Biochemist: The starting design is a nanobody against a DUF2846 domain-containing protein from an unclassified Flagellimonas.

The target sequence is: MKTTLITFCITLSLLGNTHLSANNGGIDPIQNARVYVYRPANLVGFAWVFNLKLNGEKYAKIRNGKYFVLSLKPGKTTFGIKKKEVTIDLEAGKTYYLRSFIQQGFYIGKLDLVEVTAPFAEQEFARKPMKLVAKE

The nanobody sequence is: EVQLVESGGGLVQAGGSLRLSCAASGSTSSIEIQRWYRQAPGKQRELVASIARSGFIFYVDSVKGRFTISRDNAENTLYLQMNSLKPEDTAVYYCWDLDVGVVAKEYWGQGTQVTVSS

Co-folded model of the target and the binder:
């Protein structure tokens, strides 16, 4: 069995504020949100590498048939690929799924990025295996 | 680190039932998703069922209604109840965990053989 290691990077430039929570029995660290970023395998544009931006800053590369998991501080976060943006108000301890793909257009394909539900994402994983990789 | 050990496989006649277990040991507090996969001879490994930390459950169509995934968090054990077994369910079944701590990492069990005879 192969074990794939993914390094989570949280940069201060991605979040304007550090969010701290306290409870009655002590101070717990703020639990991060988890964001799956995936790209279903497709023969259309398979060699293209998508550049994911996080709050306007280049952050990761998304390759055909791959996925990775981001650990991000809670708060409003904007994910972008070229001209497409998705803004999510990330909640502590919650999990989100971002689907990246090429949407077929009339003349050329357009890059797209959308938030999807866990059932939708898991069904795609069942139909086409996606490989867990480290964030590039 | 997480270690996964499957058990409960075996030989069963079509229409029968088996319950697979996957015991997890080590540092299990950051496991986010748990899954069962299977691999039949000559075929690619395929997803069977998933359960998320939130309790969300997913099944592939070929097992929906016959298989039930569940877990016991106190025992750190994942289960797959397999009813109405068919010869096409014959495969090595693997449990799989995604740990999303500091570094996200997949963990795989060694597999347990399920053989369904006609």
């Amino acid at each position: 069995m192969k074990t794939t290691l993914i390094t989570f990077c949280i940069t201060l430039s991605l979040l304007g504020n550090t969010h701290l929570s306290a409870n009655n029995g002590g101070i717990d660290p703020i639990q991060n949100a988890r964001v799956y970023v995936y790209r279903p395998a497709n023969l259309v544009g398979f060699a293209w590498v998508f550049n994911l931006k996080l709050n306007g800053e280049k952050y990761a590369k998304i390759r055909n048939g791959k996925y990775f998991v981001l650990s991000l501080k809670p708060g409003k976060t904007t994910f972008g690929i070229k001209k497409k943006e998705v803004t999510i108000d990330l909640e502590a301890g919650k999990t989100y799924y971002l689907r990246s793909f090429i949407q077929q257009g009339f003349y050329i394909g357009k890059l797209d990025l959308v938030e999807v539900t866990a059932p939708f994402a898991e069904q795609e994983f069942a139909r086409k295996p996606m490989k867990l990789v480290a964030k590039e | 680190e997480v270690q996964l050990v499957e058990s409960g496989g075996g030989l069963v006649q079509a229409g029968g039932s088996l319950r697979l277990s996957c015991a997890a040991s080590g540092s299990t507090s950051s496991i986010e998703i748990q899954r069962w996969y299977r691999q039949a001879p000559g075929k690619q490994r395929e997803l069977v069922a998933s359960i998320a930390r939130s309790g969300f459950i997913f099944y592939v169509d070929s097992v929906k209604g016959r298989f039930t995934i569940s877990r016991d968090n106190a025992e750190n054990t994942l289960y797959l109840q397999m009813n109405s077994l068919k010869p096409e369910d014959t495969a090595v079944y693997y449990c799989w965990d995604l740990d999303v701590g500091v570094v996200a990492k997949e963990y795989w069990g060694q597999g347990t053989q399920v053989t369904v005879s006609s």

How does it sit?

Structural biologist: All structures and binding effects here are computed, with no experimental measurement behind them. Numbering runs sequentially along each chain, without an antibody scheme.

On the target's strands, CDR1 residue E32 forms a salt bridge with R34 and a hydrogen bond with T95, while binder I33 rests against Y36. From CDR3, L98 meets target Y36, V100 and A104 meet target V69, and E106 reaches target Y67 and L132. Binder R53 lies near the like-charged target R34.

On the helical side, binder R35 and S50 engage target E122, with binder L47, F56 and F58 covering the stretch from A118 to A126.

Biochemist: True or false: S50→V is predicted to outperform the starting design.

Structural biologist: False, it is predicted to underperform. This CDR2 serine hydrogen-bonds to target E122. Valine has no hydroxyl to offer, which may be why the variant has no reliable placement.

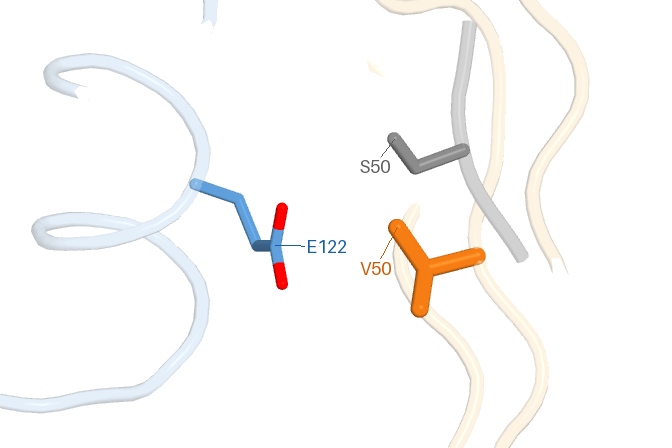
S50→V beside target E122, with the old side chain gray, the new one orange and target residues blue. Only one of the repeated predictions is pictured each time, with dashes for its possible hydrogen bonds; the discussion ignores those that don't recur across predictions.

Biochemist: I only have budget for variants expected to improve binding. Does I33→V qualify?

Structural biologist: It doesn't; predicted binding goes down. Valine is a carbon smaller than the isoleucine lying against target Y36 and may leave a gap, though the modelled complex is too uncertain to tell.

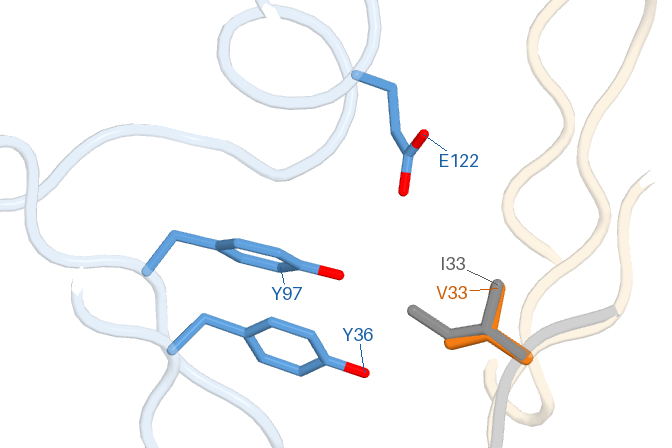
I33→V laid onto the earlier pose, with target Y36, Y97 and E122.

Biochemist: Would R35→Q strengthen the modelled grip?

Structural biologist: No, the modelled grip weakens. This CDR1 arginine forms a salt bridge with target E122, which neutral glutamine cannot reproduce. No dependable pose emerges.

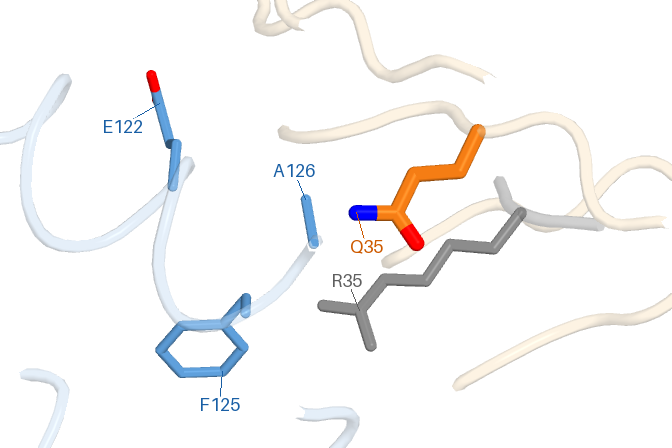
R35→Q with target E122, F125 and A126.

Biochemist: True or false: F56→V would beat the starting design.

Structural biologist: False, it is expected to bind less well. The CDR2 phenylalanine covers target A118 and P119. Valine may be too short for that nonpolar patch, but its position is uncertain.

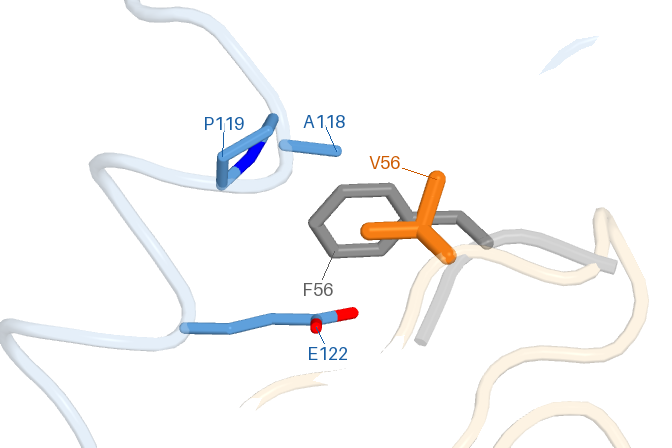
F56→V with target A118, P119 and E122.

Biochemist: Does E32→D earn a place in my budget?

Structural biologist: It does; predicted binding rises sharply. Aspartate keeps the packing and salt bridge with target R34, trades the hydrogen bond to T95 for one to Y36, and also leans against that tyrosine. The shorter acid seems to hold its charge where it can serve both partners. This variant becomes the incumbent, the design the next mutation is made on.

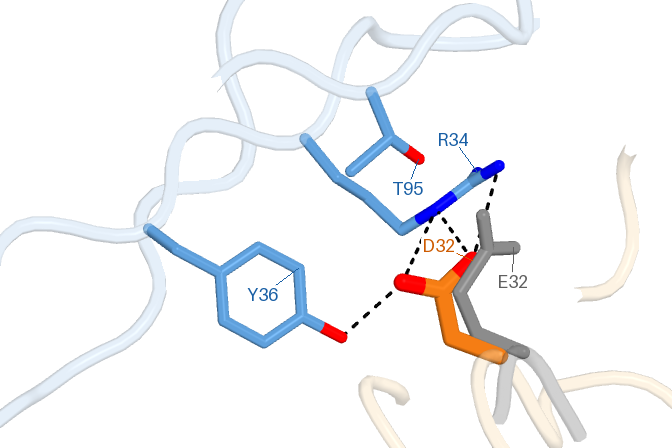
E32→D with target R34, Y36 and T95.

Biochemist: Would R35→H tighten the incumbent's predicted hold?

Structural biologist: No, the predicted hold is far weaker, with no trustworthy pose. Histidine is shorter than arginine and mostly uncharged, so it probably cannot maintain the bridge to target E122.

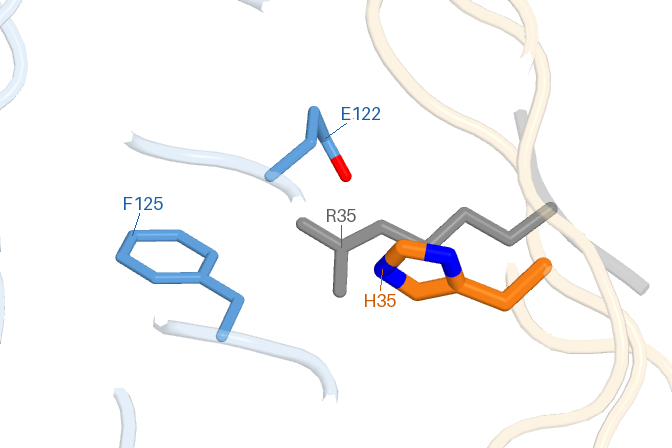
R35→H with target E122 and F125.

Biochemist: True or false: with binder D32 in place, R35→Q would outperform the incumbent.

Structural biologist: False, it is computed to fall far behind, and its placement is again unresolved. The improved contacts on the strands apparently cannot make up for losing the charge pair with target E122.

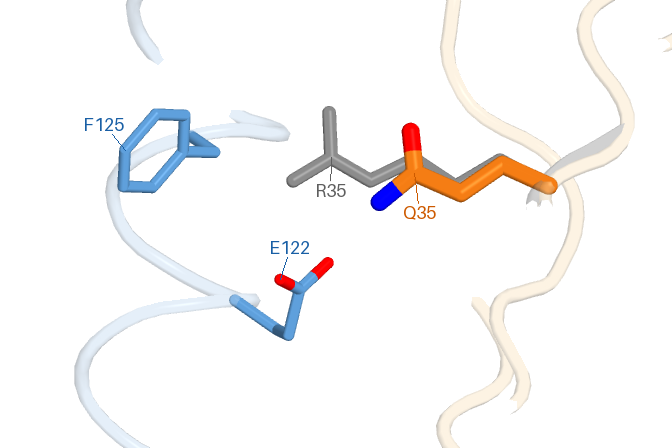
R35→Q laid onto the earlier pose, with target E122 and F125.

Biochemist: Is E106→D worth paying for?

Structural biologist: It isn't; predicted binding drops steeply. Aspartate still touches target L132, but the hydrogen bond to target Y67 disappears, and binder A104 loses its own contact with L132. The charge is unchanged, which suggests that glutamate's reach matters here.

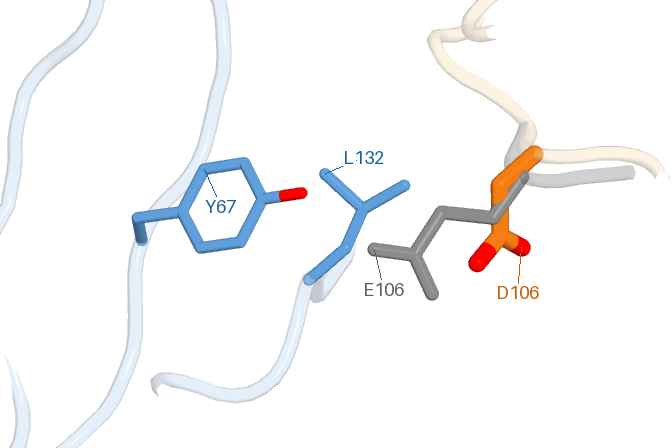
E106→D with target Y67 and L132.

Biochemist: Would F56→Y improve the computed grip?

Structural biologist: No, the computed grip weakens greatly. Tyrosine still lies against target A118 and P119, but the nanobody shifts. The added hydroxyl may suit this nonpolar spot poorly; the contacts alone don't explain so large a loss.

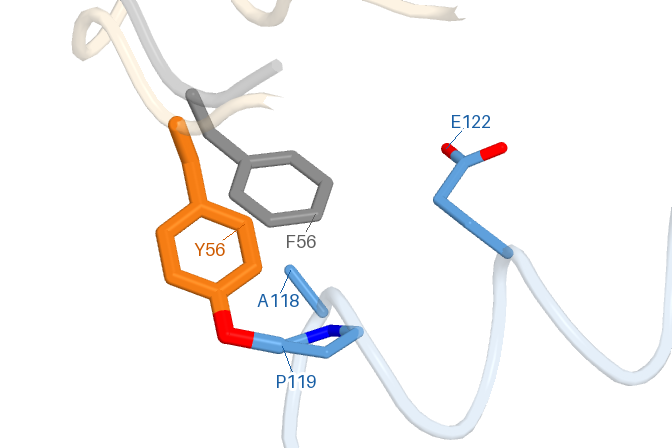
F56→Y with target A118, P119 and E122.

Biochemist: True or false: R35→Y would surpass the incumbent.

Structural biologist: False, it is predicted to do far worse. The nanobody adopts a different pose, with tyrosine hydrogen-bonding to the backbone of target F125 and resting on P129. These contacts seem a poor exchange for the salt bridge to target E122.

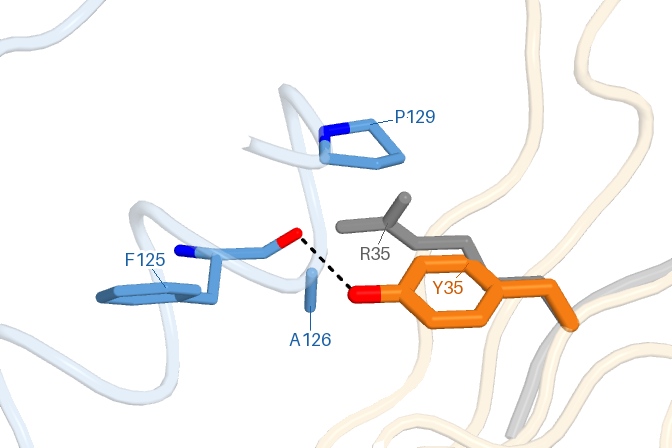
R35→Y with target F125, A126 and P129, the old binder laid onto the new pose.

Biochemist: Does F56→M qualify for my budget?

Structural biologist: It qualifies; predicted binding goes up. Methionine retains the contacts with target A118 and P119, and binder S50 now nestles against target E122 as well as hydrogen-bonding to it. A flexible nonpolar chain plausibly supplies the reach valine lacks while settling more easily than a ring. M56 joins D32 in the incumbent.

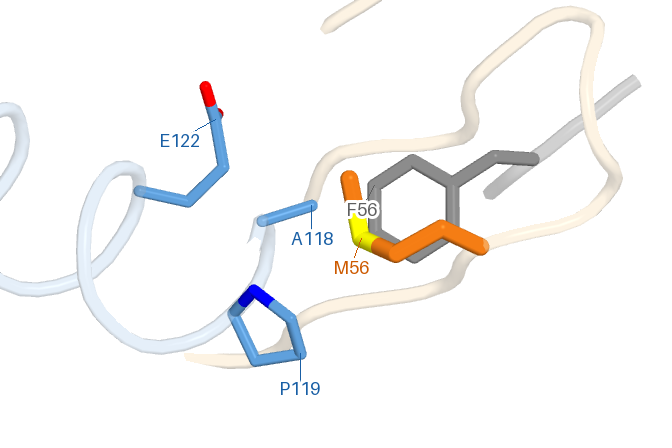
F56→M with target A118, P119 and E122.

Biochemist: Would E106→F strengthen predicted binding?

Structural biologist: No, predicted binding is much weaker, and no convincing arrangement emerges. Phenylalanine might seem a good neighbour for target L132, but it cannot replace glutamate's hydrogen bond to target Y67.

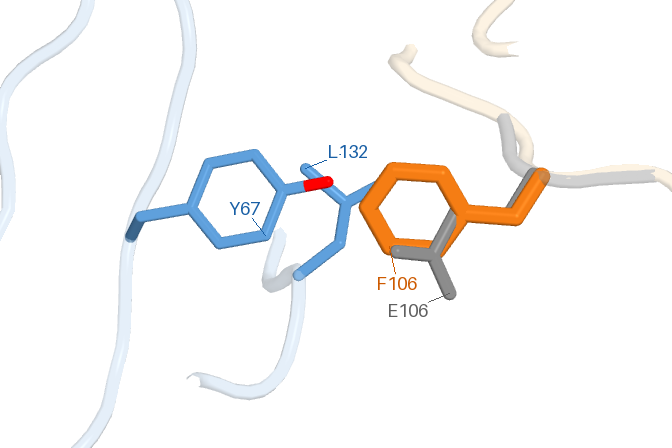
E106→F laid onto the earlier pose, with target Y67 and L132.

Biochemist: True or false: E106→Y would outdo the incumbent.

Structural biologist: False, it is expected to trail by a wide margin, with its pose in doubt. Tyrosine can form hydrogen bonds, but its bulky, neutral ring probably cannot mimic how glutamate meets target Y67 and L132.

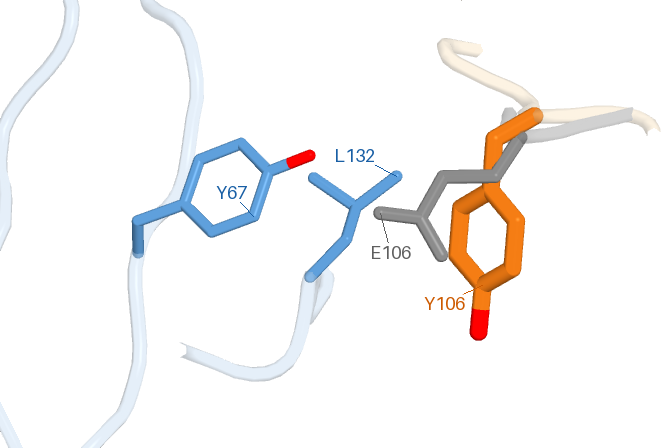
E106→Y laid onto the earlier pose, with target Y67 and L132.

Biochemist: Should I spend anything on R35→K?

Structural biologist: No; computed binding falls heavily. Lysine keeps the positive charge yet loses the bridge to target E122 and only grazes target F125. The nanobody shifts, and binder S50 loses both its hydrogen bond and its packing with E122. Arginine's longer reach and broad guanidinium group appear to matter beyond charge alone.

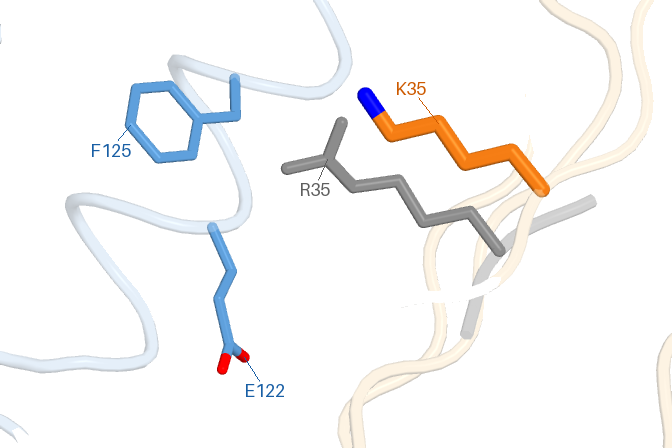
R35→K with target E122 and F125.

Biochemist: Would L98→Y give a firmer modelled hold?

Structural biologist: No, the modelled hold is far looser. The CDR3 leucine sits against target Y36. A larger, more polar side chain may crowd that spot, though there is no reliable structure to confirm it.

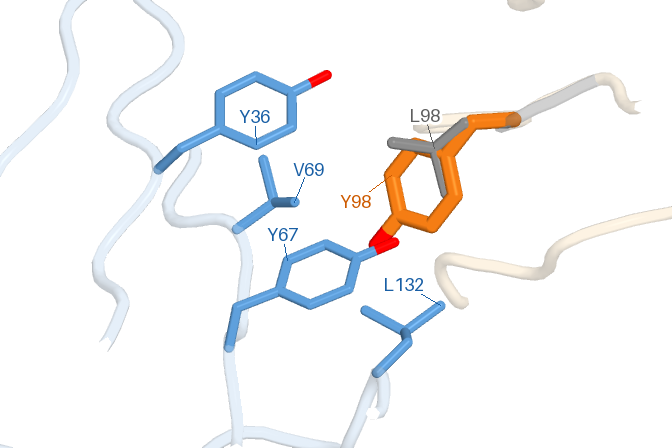
L98→Y laid onto the earlier pose, with target Y36, Y67, V69 and L132.

Biochemist: True or false: I33→L would outperform the incumbent.

Structural biologist: True, it is predicted to bind better, and the mutation is kept. Where isoleucine rests against target Y36, leucine lightly brushes target Y36, Y97 and E122. Such faint contacts don't readily explain the gain. Unlike valine, leucine preserves the side chain's volume, and its different branching may fit more comfortably.

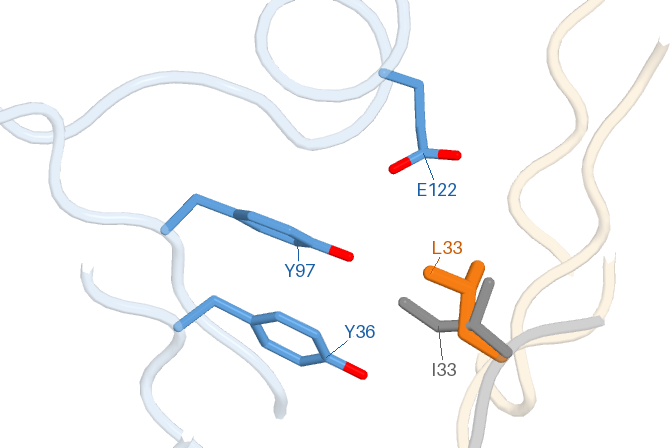
I33→L with target Y36, Y97 and E122.

Biochemist: Which design comes out best overall?

Structural biologist: The one carrying E32→D, F56→M and I33→L. It is predicted to bind far better than the starting design, with a confidently modelled interface.

Its sequence is: EVQLVESGGGLVQAGGSLRLSCAASGSTSSIDLQRWYRQAPGKQRELVASIARSGMIFYVDSVKGRFTISRDNAENTLYLQMNSLKPEDTAVYYCWDLDVGVVAKEYWGQGTQVTVSS

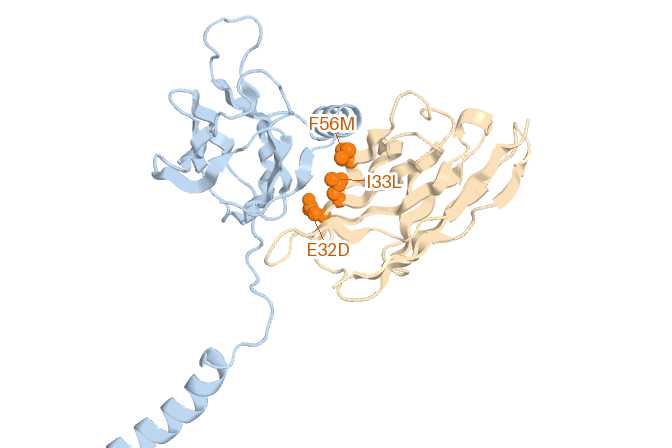
The whole final complex, with the target pale blue, the binder pale orange and the side chains of binder D32, L33 and M56 as orange spheres.

Biochemist: So what does this target want from a binder?

Structural biologist: The predictions favor polar side chains of just the right length: aspartate at binder position 32 for target R34 and Y36, arginine at 35 and serine at 50 for target E122, and glutamate at 106 for target Y67.

Around these, they favor nonpolar residues of moderate size: methionine at binder position 56 over target A118 and P119, and leucines at 33 and 98 near target Y36. Binder L47, F58, V100 and A104 add packing, though no variant tests them.

They argue against replacing binder R35, even with lysine, shortening E106, putting valine at 33, 50 or 56, or introducing tyrosine at 56 or 98 and either phenylalanine or tyrosine at 106.